Target, a YjcQ family protein from Bacillota: MAKNDYYTVVYYVLSYLYECLKAGQKPKREILDLSTYPEKISDEYLIYIYKNLTNDKYLDGITFVSLPRLGIDKNLEYFKNYEDAVITPKGIEFLQENSLMRKAYDIVKDFKPW

Starting design, a 69-residue minibinder: NEGDMTPEEKLARIEELLEDNELYLEYIEMKLGKGPDGITPEEIIENLRTIRENFEVIRELMRRYLASQ

Predicted structure:
Amino acid sequence: MAKNDYYTVVYYVLSYLYECLKAGQKPKREILDLSTYPEKISDEYLIYIYKNLTNDKYLDGITFVSLPRLGIDKNLEYFKNYEDAVITPKGIEFLQENSLMRKAYDIVKDFKPW
Amino acid sequence: NEGDMTPEEKLARIEELLEDNELYLEYIEMKLGKGPDGITPEEIIENLRTIRENFEVIRELMRRYLASQ
């Protein structure tokens, strides 16, 4: 699996949130918005990933913003309040029981900044 | 008939547009916080234009609200 594969990024996000939850610490925005990720992740892909994680109820607390733009059909979209993100029990189950998460672990362990 | 807003609807729309403008500004700040490559000058200008257009709508709604009092 590549570093920018969907399940590699999902593992990076969920495993970090799980460590934050266990430590009783707020997550860092720069880790969750993928600013520190070793490969560039497009804004469109970042939004896609977080929409899925939210819709699948693997995490809560993050806020989705959608704003109209002058003369442009597509809305301006972004997530905010990354520091309020928290993994759910469903996200913990997915992280621990999905076989792709073990492959993702082998990739992420070498570059995770936490 | 044609979508004349009540005074209450005008005030609610004004507040909505003000809130949107704060979110456009927050977006710019967030993207700049990712580093110098986080947002292009062109995208900043597009957002600033939208903010200005919303202020024009706000001013017009305020004029209509005051005229109705």

The site on the target included strand residues Val65, Leu67, Leu76, Tyr78 and Lys80, a loop carrying Pro68, Arg69 and Leu70, and the helical residues Asp33 and Asp43. The binder's first helix made most of the starting contacts, while its second reached the loop. All structures and binding effects here were computed, and no binder was made or assayed.

The first mutant, E46R/R49S, was predicted to leave binding about unchanged. Both positions lay in the second helix. Glu46 had grazed the target's Arg69 and Ile72, and the longer Arg46 packed against Ile72. Ser49 brushed the target's Leu70, where Arg49 had made no lasting contact. The starting design remained the running best.

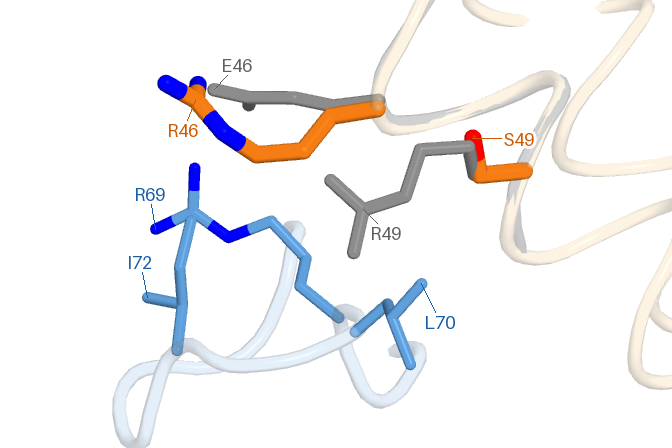
E46R/R49S near the target's Arg69, Leu70 and Ile72, with old side chains gray, new ones orange and target residues blue. Throughout, dashed lines are the polar contacts of just the one model drawn; a bond that most other predictions lack is treated as absent in the text.

Y27V/N47F gave a large predicted loss, and the binder could no longer be placed reliably. Tyr27, in the first helix, had rested on the target's Leu76 and Tyr78, while Asn47 had only skimmed Leu76. Valine was probably too short to replace the ring, although the bulky Phe47 may also have interfered.

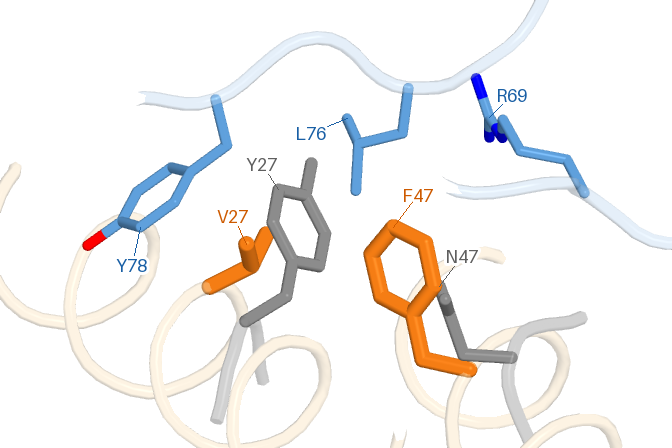
Y27V/N47F with the target's Arg69, Leu76 and Tyr78.

D20F/E26D/Y27W/E53V was predicted to be tolerated, without displacing the running best. Trp27 preserved the aromatic packing on the target's Leu76 and Tyr78, and Phe20 added Pro68 to the existing Leu67 contact. The shorter Asp26 kept a hydrogen bond to the target's Tyr78 but lost the salt bridge to Lys80, and Val53 loosened the contact with Leu70. These effects may have offset one another.

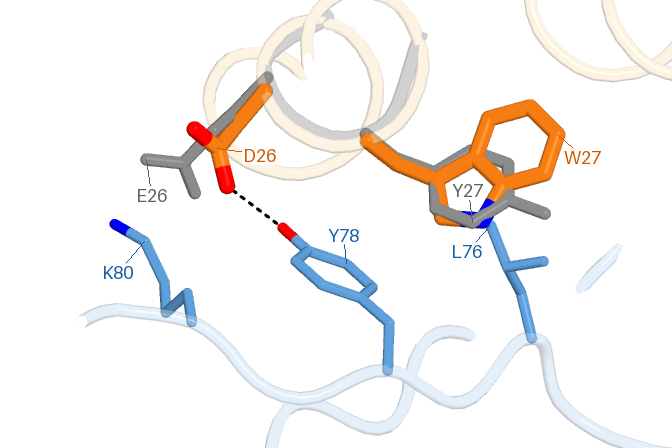
E26D/Y27W with the target's Leu76, Tyr78 and Lys80.

Y27V/E43R/R49Q/E53D was predicted to diminish binding sharply, leaving no dependable binding mode. Of the three second-helix residues replaced, only Glu53 had packed firmly, against the target's Leu70. The mutation shared with the earlier large loss was Y27V, which strengthened the suspicion that the target's Leu76 and Tyr78 needed a broad side chain over them.

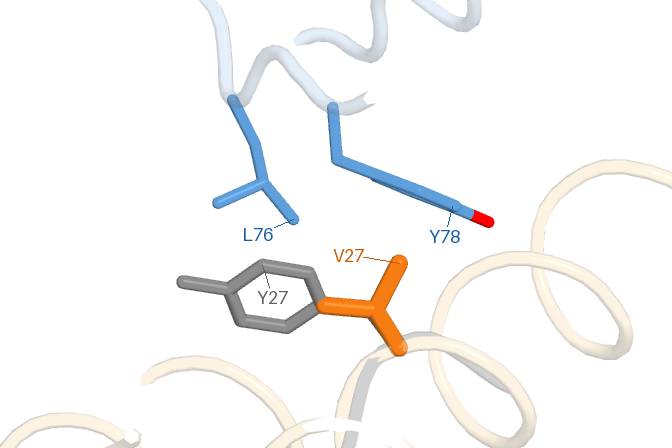
Y27V beside the target's Leu76 and Tyr78.

D20N/T50S brought a predicted gain and became the running best. Asn20 packed on the target's Leu67 as Asp20 had, and a neutral amide may have been easier to hold against leucine than a charged carboxylate. Ser50, a methyl group smaller than threonine, kept light contacts with the target's Pro68 and Leu70 and added one with Arg69. Neither mutation could be credited alone.

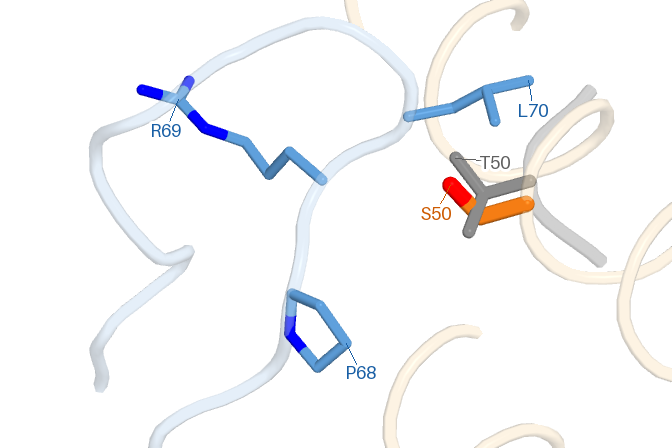
T50S beside the target's Pro68, Arg69 and Leu70.

L23H/E26R/Y27T/K31N was predicted to be severely damaging, and no reliable complex emerged. Leu23 had packed on the target's Val65 and Leu67, and Tyr27 on Leu76 and Tyr78, so both nonpolar contacts received more polar replacements. The mutant also removed the partners for salt bridges to the target's Lys80 and Asp43, with Arg26 putting a positive charge where Lys80 had met a negative one. Any of these could have contributed.

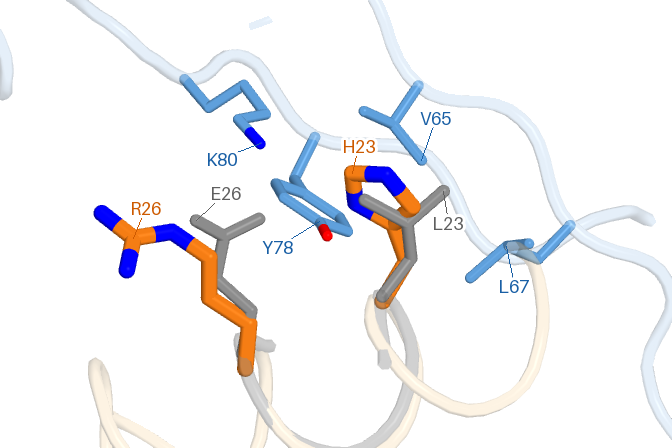
L23H/E26R with the target's Val65, Leu67, Tyr78 and Lys80.

For N20H/K31Q, the result was a predicted loss. His20 retained the target's Leu67 and reached Pro68, but neutral Gln31 only grazed Asp43, with which Lys31 had formed a salt bridge. The binder's Glu26 also lost its hydrogen bond to the target's Tyr78. The missing polar interactions plausibly outweighed the added packing.

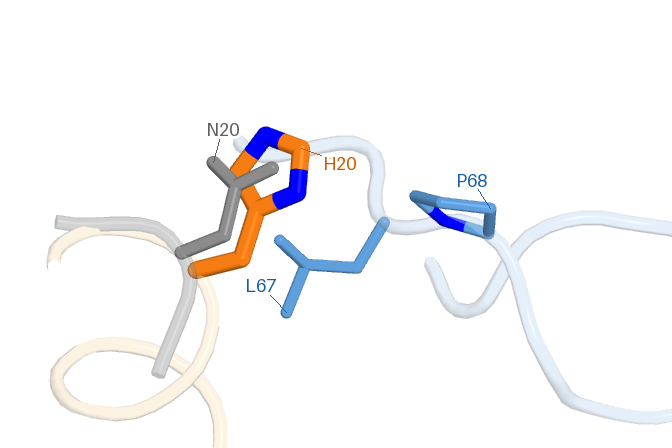
N20H beside the target's Leu67 and Pro68.

A large predicted loss followed Y27R/M30L/E43L/E46N, whose position on the target could not be established. Tyr27 and Met30, a helical turn apart, had both covered the target's Tyr78, whereas Glu43 and Glu46 had been marginal. Arginine offered length without an aromatic ring, and branched leucine had less reach than methionine, so disrupted packing around Tyr78 was a likely cause.

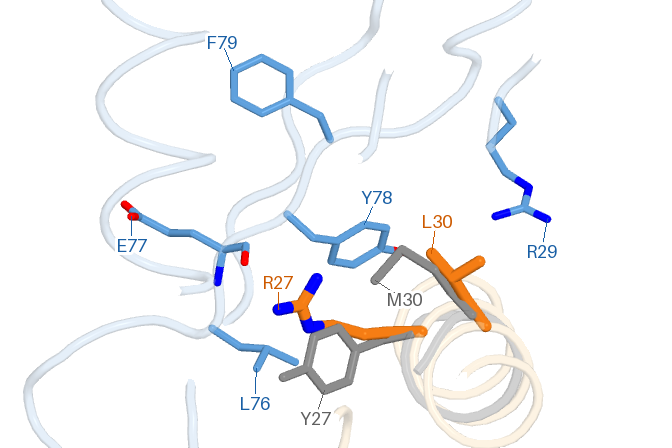
Y27R/M30L with the target's Arg29, Leu76, Glu77, Tyr78 and Phe79.

N20S/L23I/Y24F/E26W was predicted to diminish binding greatly and yielded no trustworthy placement. Asn20, Leu23 and Tyr24 had all packed on the target's Leu67. Serine shortened the first, isoleucine moved the branch point of the second, and phenylalanine removed the hydroxyl of the third. Trp26 also could not pair with the target's Lys80 as glutamate had. The individual effects could not be separated.

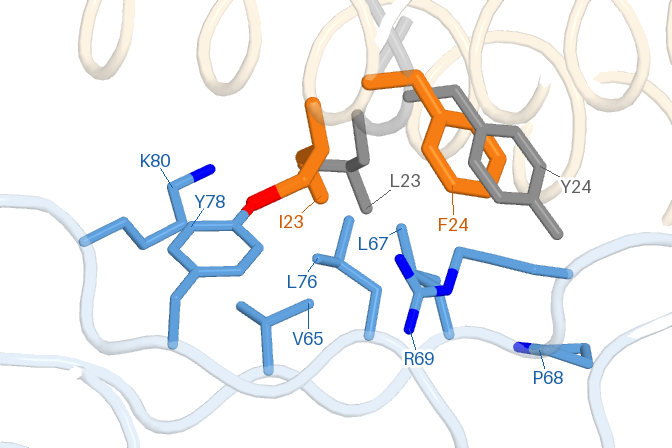
Y24F/L23I with nearby target residues, including Val65, Leu67, Pro68 and Leu76.

With N20Q/Y27F, predicted binding held roughly steady, and the running best stood. Gln20 still packed on the target's Leu67, and Phe27 on Leu76 and Tyr78, although the binder's Tyr24 lost contact with Leu76. Together with the tryptophan result, this suggested that the ring at position 27 mattered more than its hydroxyl.

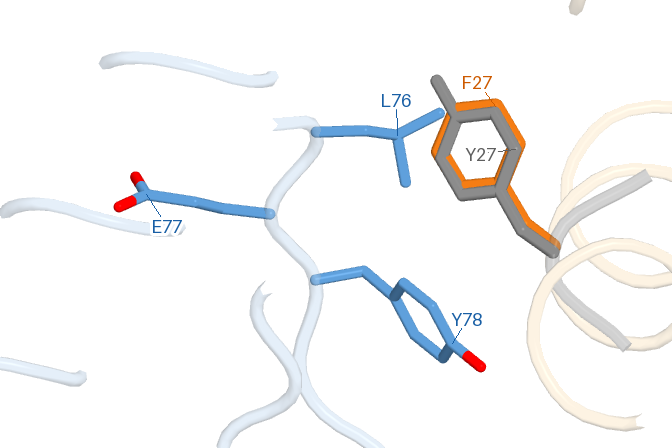
Y27F beside the target's Leu76, Glu77 and Tyr78.

L23Y/M30N produced a steep predicted loss, with no settled binding mode. Leu23 had sat against the target's Val65 and Leu67 while its backbone hydrogen-bonded to Tyr78, an arrangement that may have left little room for tyrosine. Asn30 also put a short polar side chain where methionine had packed on the target's Tyr78.

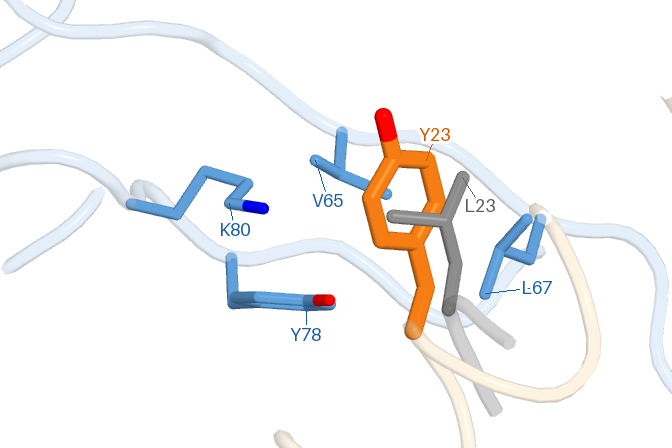
L23Y with the target's Val65, Leu67, Tyr78 and Lys80.

L23Y/E43L/N47V/S50W was predicted to be highly damaging, and its placement was uncertain too. Met30 was intact this time, which cast more suspicion on Tyr23. However, Trp50 added considerable bulk where serine had skimmed the target's Pro68, Arg69 and Leu70, and could have crowded that loop. Positions 43 and 47 had made only glancing contact with the target's Leu76.

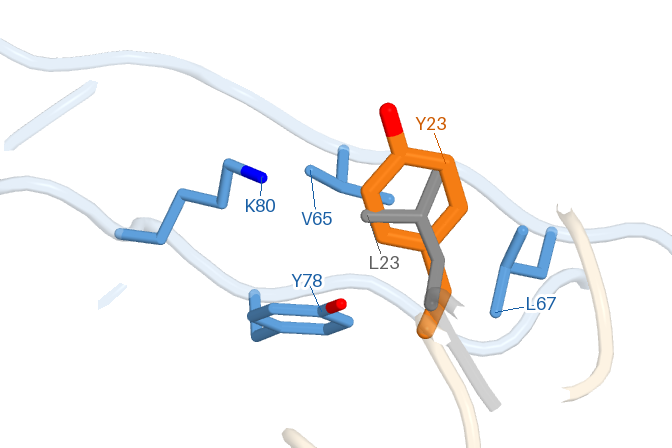
L23Y among the target's Val65, Leu67, Tyr78 and Lys80.

N20I/R49M led to a large predicted loss. Although more hydrophobic than asparagine, Ile20 only grazed the target's Leu67, perhaps because its branching near the backbone fitted poorly. Met49 brushed the target's Leu70 much as Arg49 had in the running best. These modest contact changes did not explain the size of the loss.

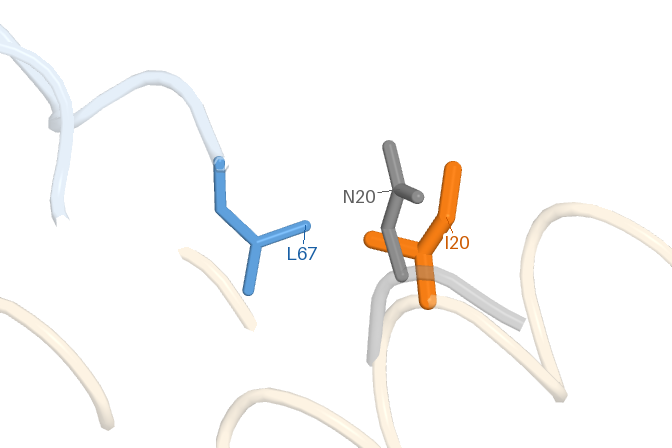
N20I beside the target's Leu67.

K34E/E53M was predicted to diminish binding. Lys34, late in the first helix, had packed on the target's Asp33, and Glu34 brought a negative charge close to both Asp33 and Asp43. Since Met53 packed on the target's Leu70 as glutamate had, charge repulsion at position 34 was the likelier explanation.

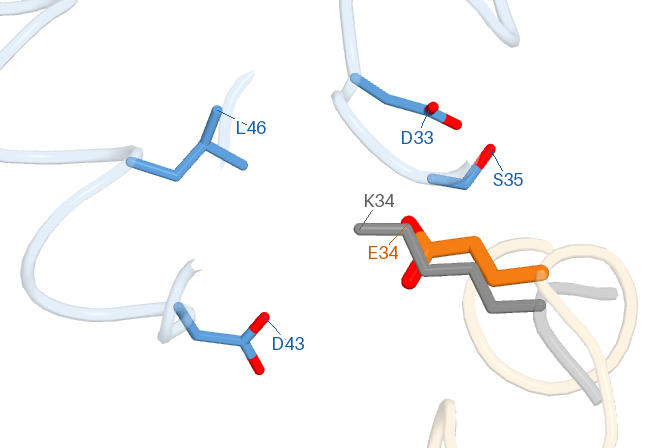
K34E with the target's Asp33, Ser35, Asp43 and Leu46.

Y24F/E53K was predicted to boost binding, and the running best took on both mutations. Phe24 gave up tyrosine's hydrogen bond to the backbone of the target's Pro68, but kept Leu67 and Leu76 and added packing on Arg69. Lys53 stayed against the target's Leu70 and gained a hydrogen bond to its backbone. These additions apparently outweighed both the lost bond and Leu23's lost contact with the target's Val65. Y24F was thus unlikely to have caused the earlier four-mutation loss by itself.

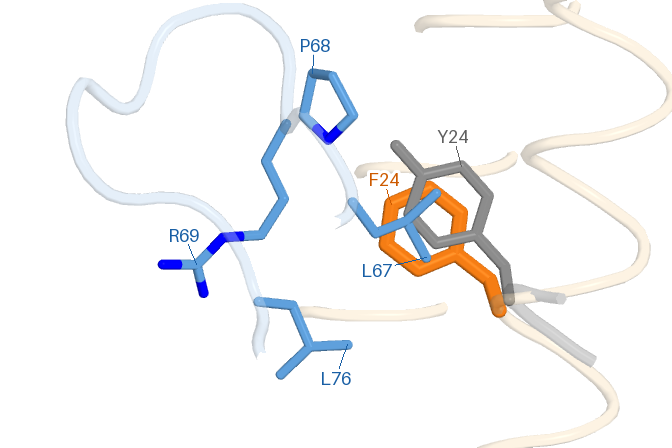
Y24F with the target's Leu67, Pro68, Arg69 and Leu76.

I28L/K34M/D37G/R49N was predicted to be advantageous and was carried forward whole. Uncharged Met34 kept the packing on the target's Asp33 and extended it to Ser35. In the binder's loop, Gly37 made a backbone hydrogen bond to the target's Lys40, where Asp37 had no stable contact; glycine's flexibility may have allowed this. Positions 28 and 49 had no persistent target contact before or after, and Lys53 lost its bond to the target's Leu70 backbone. The new contacts offered a plausible reason for the gain, but no mutation was isolated.

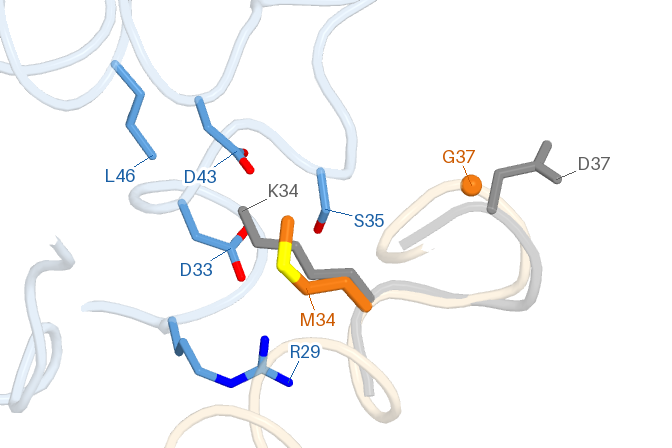
K34M/D37G with the target's Arg29, Asp33, Ser35, Asp43 and Leu46.

R13M/M34D/E46Y/N54F resulted in a large predicted loss. Asp34 formed a salt bridge with the target's Arg29, but gave up methionine's packing and sat close to the like-charged Asp33. Met13 lost a faint contact with the target's Leu70. Tyr46 packed on the target's Arg69 and Ile72 and hydrogen-bonded to the Leu70 backbone, while Phe54 packed on Leu70. The loss despite these additions again pointed to an acid at position 34, without proving it responsible.

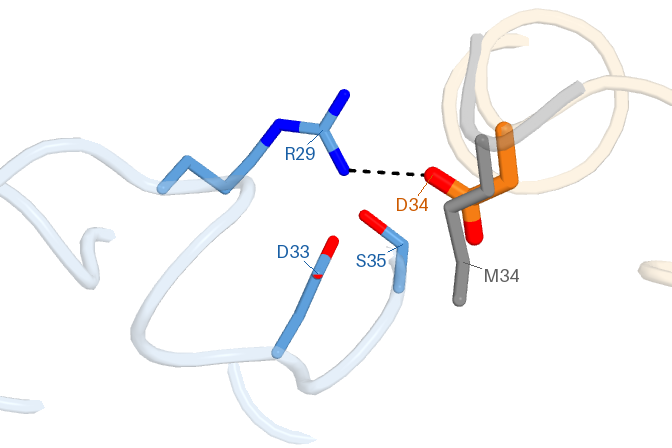
M34D with the target's Arg29, Asp33 and Ser35.

The best design overall carried D20N/Y24F/I28L/K34M/D37G/R49N/T50S/E53K, with a confidently modelled interface and a large predicted gain over the start.

Final design: NEGDMTPEEKLARIEELLENNELFLEYLEMKLGMGPGGITPEEIIENLNSIRKNFEVIRELMRRYLASQ

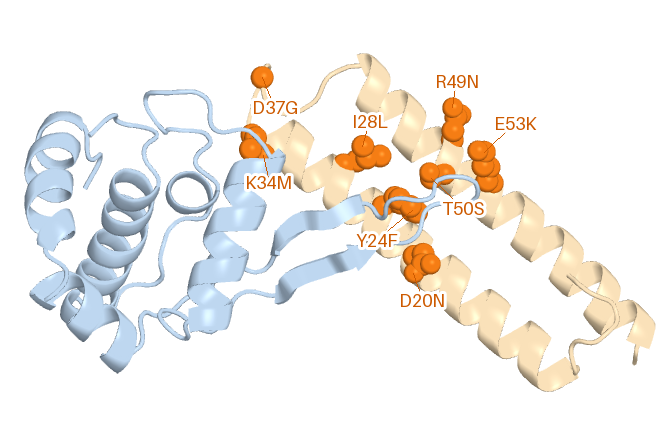
The final complex, with the target pale blue, the binder pale orange and side chains that differ from the start as orange spheres.

The predictions favored a first helix that covered the target's Leu67, Leu76 and Tyr78 with the binder's Leu23, Phe24, Tyr27 and Met30. Position 27 accepted tyrosine, phenylalanine or tryptophan, whereas every mutant with a nonaromatic residue there, or a replacement for Leu23 or Met30, showed a large predicted loss, always alongside other mutations. At position 20, a neutral amide suited the target's Leu67, while isoleucine was suspect.

Around that core, the predictions favored Lys31 opposite the target's Asp43 and an acid at position 26, near its Lys80. They also favored methionine at 34, glycine at 37, a small serine at 50 and lysine at 53 against the target's Leu70, though each arrived with other mutations. The main things they argued against were losing the ring at 27, reshaping Leu23 and placing a negative charge at 34, beside the target's Asp33.